# Reading a nanobody interface on the USP19 CS domain

The starting design is a nanobody of 122 residues, set against the strands and neighbouring loops of the CS domain of human ubiquitin carboxyl-terminal hydrolase 19 (USP19). All structures here are computed predictions, and outcomes come from assessing their interfaces, not from measurement.

Target sequence: LAFVKNDSYEKGPDSVVVHVYVKEICRDTSRVLFREQDFTLIFQTRDGNFLRLHPGCGPHTTFRWQVKLRNLIEPEQCTFCFTASRIDICLRKRQSQRWGGLE

Starting nanobody: EVQLVESGGGLVQPGGSLRLSCAASGFTDKLAILGWFRQAPGQEREFVAWILLIFGDTYYSDSAKGRFTISRDNAKNTVYLQMNSLKPEDTGVYFCAKGRVVSSSRVSVDSWGQGTQVTVSS

The two are predicted to dock like this:
């Protein structure tokens, strides 16, 4: 439902870091859901640049962004953090191997 | 006031099917989940499945994957659990639950239904 600017990189053999470039995330109404081979970002934001890309949407709109992953993760060991300028997601790989890509 | 009313339980033979329903009302939380837990005699309640109401994302326990399907009727605020290929070990009281996603992948349950009995027996 939402297009978000993002990048990712592998951090050692066990982790993948994903950065999602949306500012001013409303922490009370935003979450990252992890499953064995995907994650789903549910969020609200006051980021004006982001909202201009989504006509008809505003700070009360709830956005969804799901990524189907190339390989399996351990959902209970994955983390996320909302910062002032972006969302940081750390995925714990189930198997210590290079993915070569996020999806 | 949150109200959760289960129905659809019963007695069924192994290999059979049942469809549980949960009529839910009394909450406005946009990140609400509805889910099913079950409890066999002498055991703690065990997670079965949940659905995120705003977008329909679902999650299943290992014992439910491939046999059970959670779904919702957006028009009626009703959640269903279709249970197929039932086994005697699926016997128990099935509870509808309302909760919310908290940090990471965890769900905090804040309201429970009264439960509906499912018995799988020859």
């Amino acid at each position: 439902l939402a297009f978000v600017k993002n990048d990712s990189y592998e951090k050692g053999p066990d982790s993948v870091v994903v950065h999602v470039y949306v500012k001013e995330i409303c922490r009370d109404t935003s979450r990252v859901l992890f499953r064995e081979q995907d994650f789903t970002l549910i969020f609200q934001t006051r980021d004006g640049n982001f909202l201009r890309l989504h006509p008809g949407c505003g700070p009360h709109t709830t956005f969804r962004w799901q990524v189907k992953l190339r390989n399996l993760i351990e959902p209970e060991q994955c983390t996320f953090c909302f910062t002032a300028s972006r969302i940081d997601i750390c995925l714990r790989k189930r198997q210590s191997q290079r993915w070569g890509g996020l999806e | 006031e949150v109200q959760l009313v289960e129905s659809g339980g019963g007695l069924v033979q192994p290999g059979g099917s049942l469809r549980l329903s949960c009529a839910a009302s009394g909450f406005t939380d946009k990140l609400a989940i509805l889910g099913w837990f079950r409890q066999a005699p002498g055991q703690e309640r065990e997670f079965v499945a949940w659905i995120l109401l705003i977008f329909g994302d679902t999650y299943y326990s290992d014992s439910a994957k491939g046999r059970f399907t959670i779904s919702r009727d957006n028009a009626k605020n009703t959640v269903y659990l279709q249970m197929n290929s039932l086994k005697p070990e699926d016997t128990g009281v099935y509870f509808c639950a309302k909760g919310r996603v908290v940090s990471s992948s965890r769900v905090s349950v804040d309201s429970w239904g009264q439960g509906t009995q499912v018995t799988v027996s020859s």

Numbering runs sequentially along each chain, without an antibody scheme.

The binder leans mostly on CDR2. Its Phe55 rests against target Ile42, Thr62, Phe63 and Arg64, while its Leu52 and Ile54 meet target Ile42 and Thr62 respectively. Binder Asp57 forms a salt bridge with target Arg64, and binder Tyr59 and the Thr58 backbone engage target Arg35.

In CDR1, Leu31 touches target Thr29. In CDR3, Val101 lies against target Leu33 and makes a backbone hydrogen bond to target Arg31. Framework Lys65 pairs with target Glu36, which also sits near the like charge of binder Asp62. This design is the current lead until a step improves on it.

## CDR2 and CDR3 against the target's strands

Step 1 combines p.Leu52Phe and p.Ile54Gly, and comes out far behind in the prediction. The original side chains cover target Ile42 and Thr62, whereas the mutant cannot be placed reliably. A ring may crowd position 52, and glycine removes a side chain while loosening the loop, but neither effect is isolated.

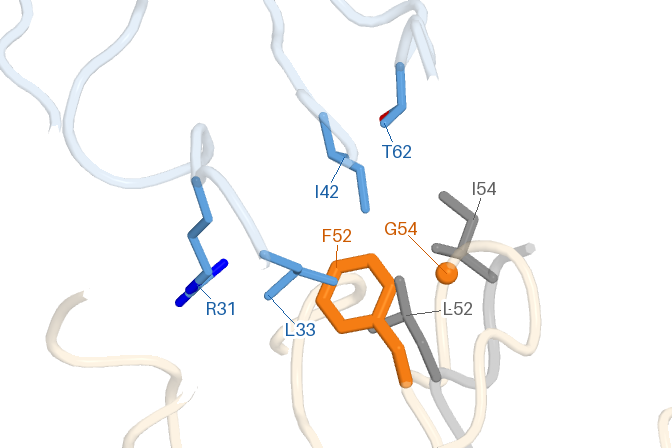
Binder mutations p.Leu52Phe and p.Ile54Gly, with old side chains in gray, new ones in orange, and target Arg31, Leu33, Ile42 and Thr62 in blue. Only one of the repeated predictions is pictured each time, with dashes for its possible hydrogen bonds; only those that persist from model to model count as bonds in the text.

With p.Phe55Glu and p.Val101Gln, step 2 comes out about level, and the lead stays. Binder Glu55 trades aromatic packing for salt bridges to target Arg35 and Arg64, while Gln101 only grazes target Arg31 and Leu33. The pose shifts, rearranging the hydrophobic contacts and breaking the bridge from binder Asp57. The new charge pairs may roughly repay those losses.

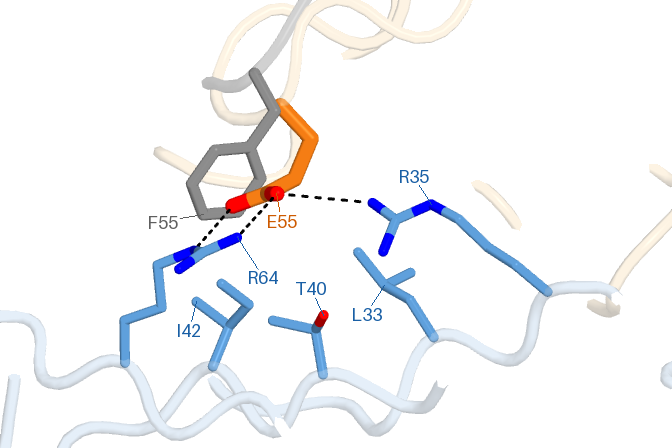
The p.Phe55Glu site with target Leu33, Arg35, Thr40, Ile42 and Arg64, the old binder overlaid on the new pose.

Step 3, p.Asp57Tyr with p.Ser103Trp, falls far behind. Binder Asp57 had paired with target Arg64, Ser103 had no steady partner, and the mutant finds no dependable placement. Either the lost charge or the added aromatic bulk could be responsible.

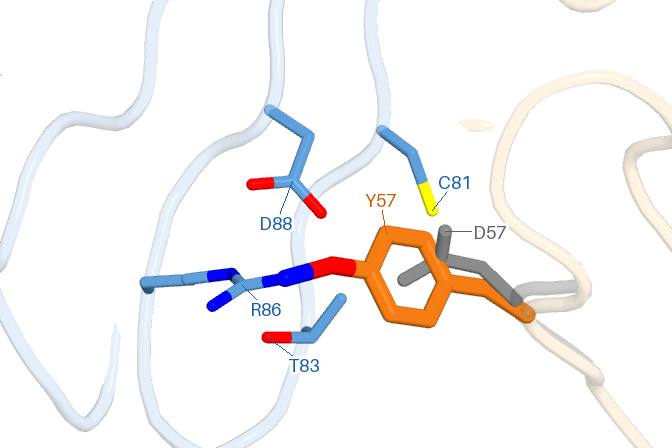
The p.Asp57Tyr site with target Cys81, Thr83, Arg86 and Asp88, the old binder overlaid on the new pose.

The single mutation p.Tyr59Glu puts step 4 behind the current lead. Like tyrosine, the glutamate lies against target Arg35, but it is binder Asp57 that gains a salt bridge there. CDR3 adds contact with target Arg31, while binder Leu52 loses target Ile42. A broad ring may suit the arginine's flat guanidinium group better than an acid that does not pair with it.

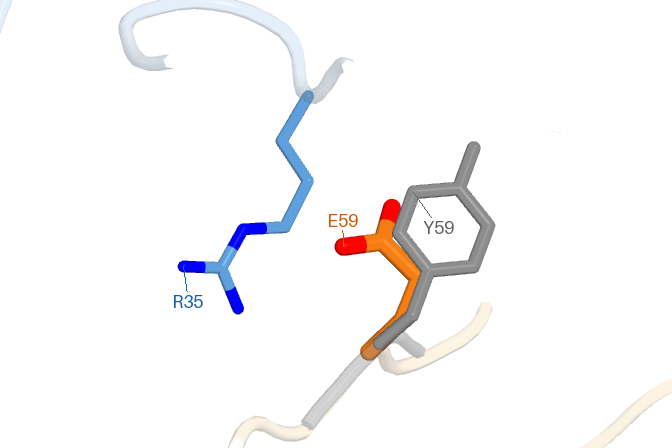
Binder mutation p.Tyr59Glu beside target Arg35.

Step 5 makes p.Phe55Leu and p.Tyr59Trp, and the prediction places it far behind. The contacts with the target's Ile42 patch and Arg35 give way to an uncertain pose. Both positions remain largely nonpolar, so shape may matter here, although the paired mutations cannot be judged separately.

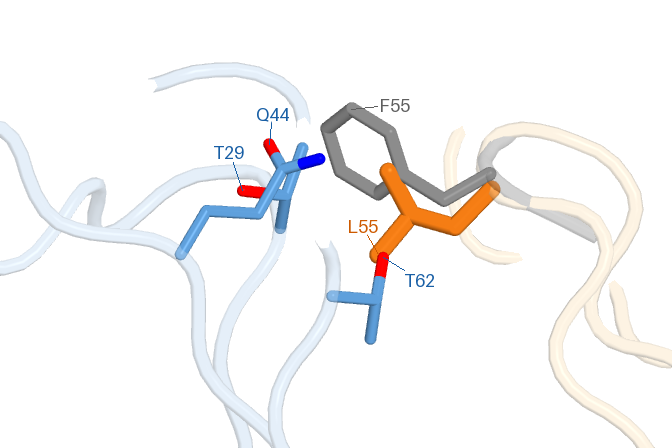
The p.Phe55Leu site with target Thr29, Gln44 and Thr62, the old binder overlaid on the new pose.

## Around target Thr29, Thr62 and Phe34

Step 6 makes p.Lys30Asn in CDR1 and comes out far ahead, becoming the current lead. Lysine only brushes target Thr62. Asparagine settles against it and hydrogen-bonds to the backbone of target Thr29, while binder Val101 gains packing with target Arg31. A short, neutral amide plausibly fits between these loops better than a long, flexible, charged chain.

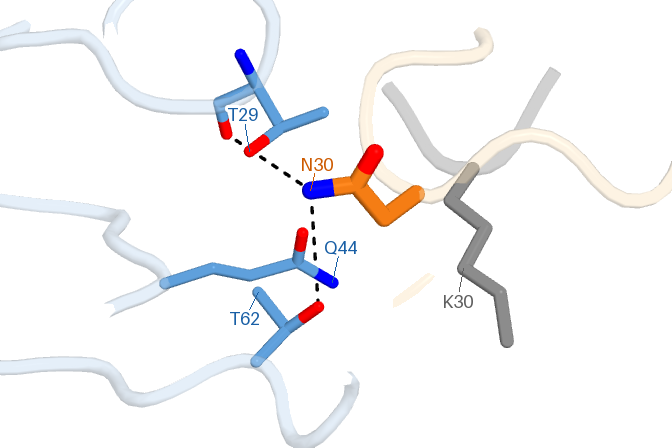
Binder mutation p.Lys30Asn with target Thr29, Gln44 and Thr62.

Adding p.Phe55Tyr and p.Ser103Thr in step 7 leaves the prediction essentially unchanged, so neither is kept. Tyrosine retains target Ile42 and Arg64, but exchanges packing with Thr62 and Phe63 for a hydrogen bond to the Thr62 backbone. Binder position 103 remains marginal, near target Leu33. Elsewhere, binder Arg100 pairs with target Asp28, and binder Ser104 engages target Leu33 and the Phe34 backbone, without net benefit.

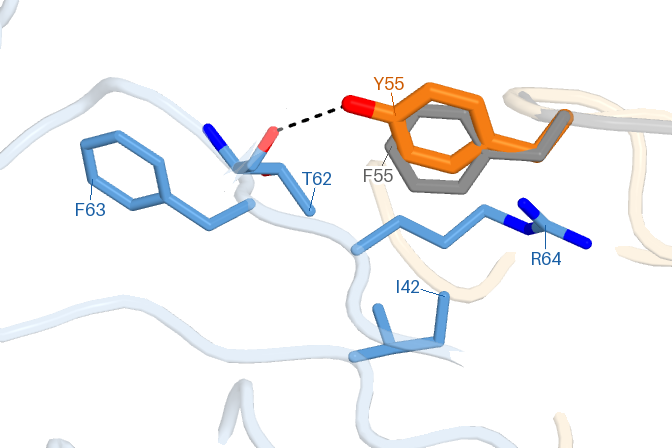
Binder mutation p.Phe55Tyr among target Ile42, Thr62, Phe63 and Arg64.

Step 8, p.Asn30Lys with p.Ser104Val, lands far behind. The restored lysine bonds to the backbone of target His60, giving up Thr29 and Thr62. Valine touches target Phe34 as serine did, while binder Leu31, Leu52 and Tyr59 each lose some packing. Reversing step 6 probably explains much of the drop, leaving valine's share unknown.

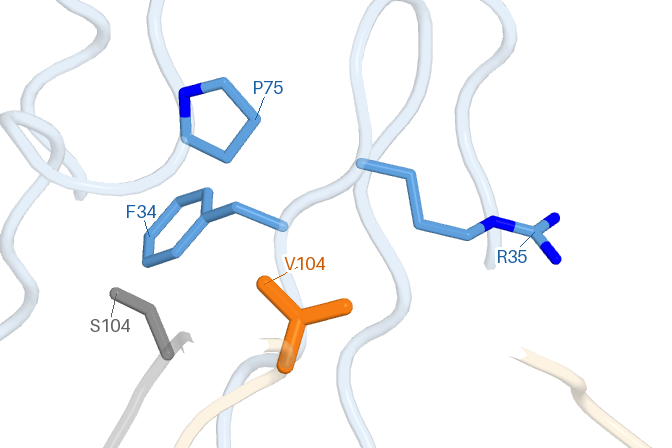
The p.Ser104Val site with target Phe34, Arg35 and Pro75, the old binder overlaid on the new pose.

## Along the target strand from Arg31 to Arg35

In step 9, p.Thr58Asp and p.Ser103Thr come out slightly ahead, and both enter the current lead. Binder Asp58 keeps the backbone hydrogen bond to target Arg35 and adds a salt bridge. Thr103 only skims target Leu33, and the CDR3 contacts gained in step 7 return. The new charge pair is a reasonable explanation, but neither mutation is tested alone.

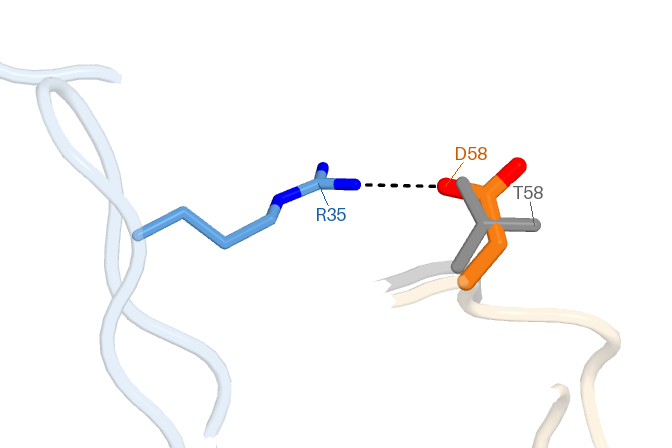
Binder mutation p.Thr58Asp beside target Arg35.

Step 10 pairs p.Leu31Phe with p.Ser104Val and trails the lead by a wide margin. Phenylalanine extends leucine's contacts with target Thr29 and Arg31 to Ser30 and Ile42. Valine still touches target Phe34 but, lacking a hydroxyl, loses the bond to its backbone, and it also leaves Leu33. In CDR2, Leu52 loses target Ile42, Phe55 loses target Phe63, and Asp58 loses its salt bridge. The larger ring may displace CDR2, though valine could also contribute.

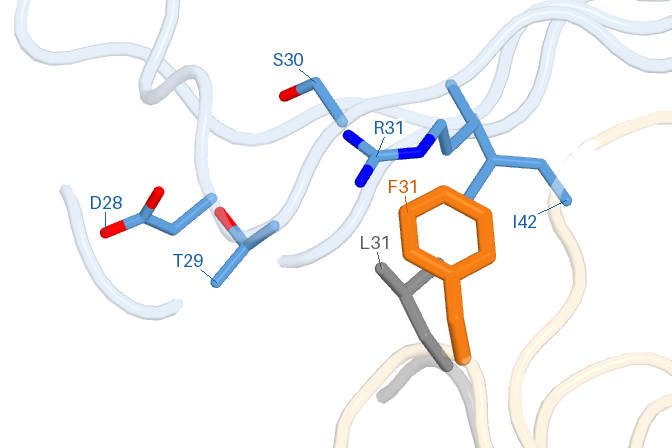
Binder mutation p.Leu31Phe with target Asp28, Thr29, Ser30, Arg31 and Ile42.

## The target's Ile42 patch and the loops around it

Step 11, p.Ile33Val with p.Phe55Tyr, roughly ties with the current lead and is not carried forward. Binder position 33 has no steady target contact with either side chain, and Tyr55 again bonds to the backbone of target Thr62. Binder Leu31 and Trp50 gain packing, perhaps offset as binder Tyr59 leaves target Leu33 and binder Arg100 loses its salt bridge.

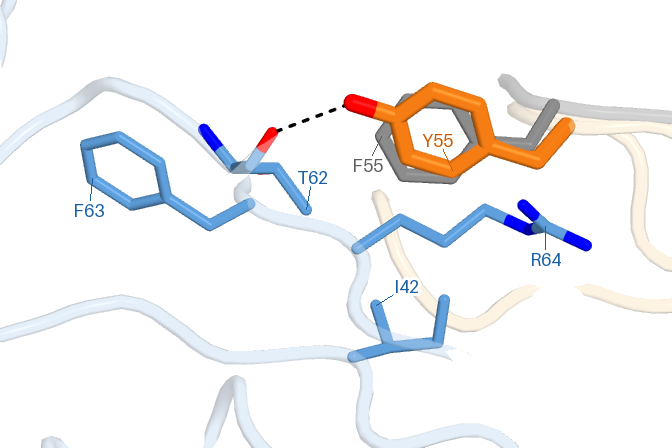
The p.Phe55Tyr site with target Ile42, Thr62, Phe63 and Arg64.

Step 12 combines p.Ile33Val with p.Val107Leu and edges slightly ahead, so both join the lead. Neither position holds a steady contact before or after. Binder Leu31 gains target Ser30 and Ile42, binder Trp50 replaces Tyr59 against target Leu33, and binder Asn30 loses its bond to target Thr29 and its packing with Thr62. The contacts do not clearly explain the gain, which may reflect how the loops are supported.

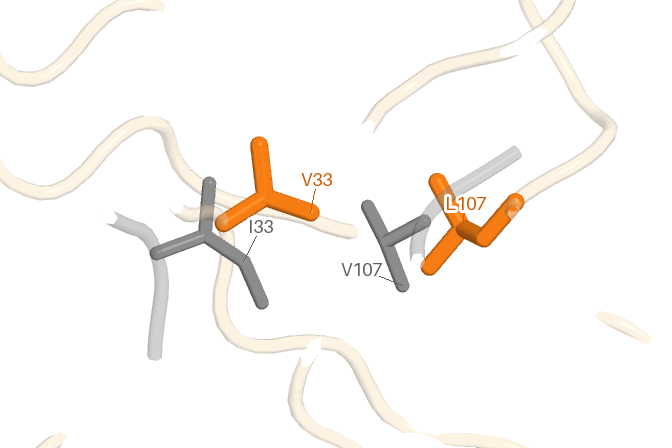
Binder mutations p.Ile33Val and p.Val107Leu, with no target residue near enough to draw.

Step 13 tests p.Phe55Tyr alone and comes out about even, leaving the lead in place. The ring keeps target Ile42, Thr62 and Arg64, loses Phe63 and bonds to the Thr62 backbone, while binder Asn30 regains target Thr29. The hydroxyl's new bond may only repay the cost of shedding water.

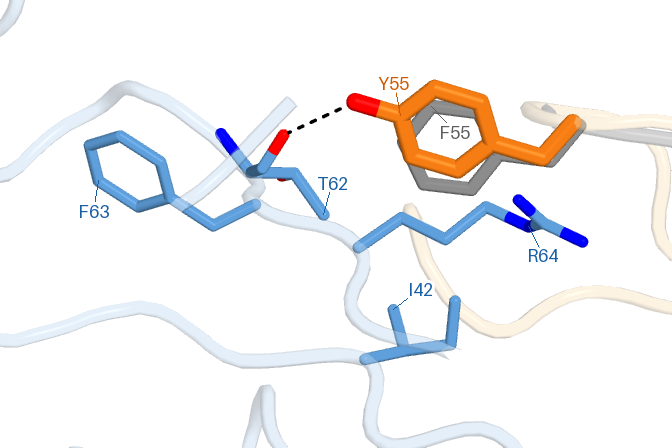
Target Ile42, Thr62, Phe63 and Arg64 around binder mutation p.Phe55Tyr.

With p.Leu31His and p.Tyr59Asp, step 14 comes out far behind in the prediction. Binder Leu31 had spanned target Thr29, Ser30, Arg31 and Ile42, and Tyr59 had covered target Arg35, but the mutant has no trustworthy pose. Making both packing residues more polar probably removes useful surface, though their shares are unresolved.

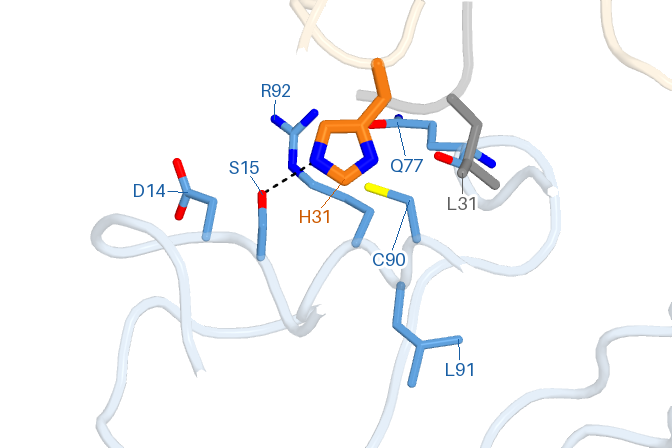
The p.Leu31His site with target Asp14, Ser15, Gln77, Cys90, Leu91 and Arg92, the old binder overlaid on the new pose.

## The whole interface

The best design is that of step 12, carrying p.Lys30Asn, p.Ile33Val, p.Thr58Asp, p.Ser103Thr and p.Val107Leu. It comes out far ahead of the start, with a confidently predicted interface.

Final nanobody: EVQLVESGGGLVQPGGSLRLSCAASGFTDNLAVLGWFRQAPGQEREFVAWILLIFGDDYYSDSAKGRFTISRDNAKNTVYLQMNSLKPEDTGVYFCAKGRVVTSSRLSVDSWGQGTQVTVSS

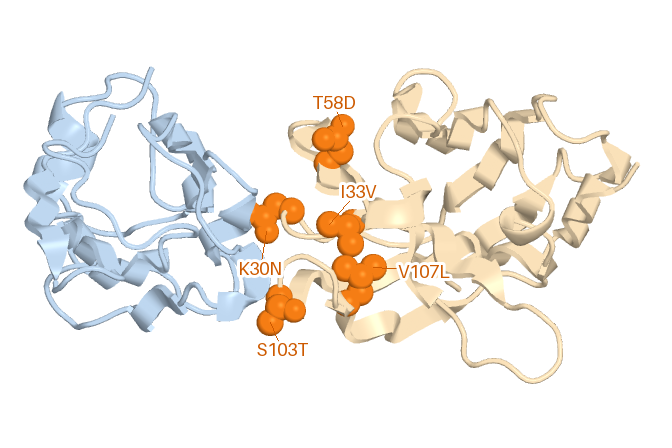
The final complex, with the target in pale blue, the binder in pale orange, and side chains that differ from the start as orange spheres.

The predictions most clearly favor asparagine over lysine at binder position 30, where the small amide finally hydrogen-bonds to target Thr62. They also favor keeping aliphatic binder residues at 31, 52 and 54 over target Ile42 and Thr62. At binder position 55, phenylalanine and tyrosine serve about equally, and even glutamate holds level alongside p.Val101Gln in a shifted pose.

Toward target Arg64 and Arg35, the favored binder presents acids at 57 and 58 and tyrosine at 59. Its CDR3 offers backbone hydrogen bonds from Val101 and Val102 to target Arg31, and small hydroxyl-bearing residues at 103 to 105 for target Glu76 and the Phe34 backbone.

The predictions disfavor an acid at binder position 59. Less certainly, because these mutations come only in pairs, they argue against larger rings at 31, 52, 57, 59 or 103, glycine at 54, leucine at 55 and valine at 104. Overall, they favor compact polar groups added around well-preserved hydrophobic packing.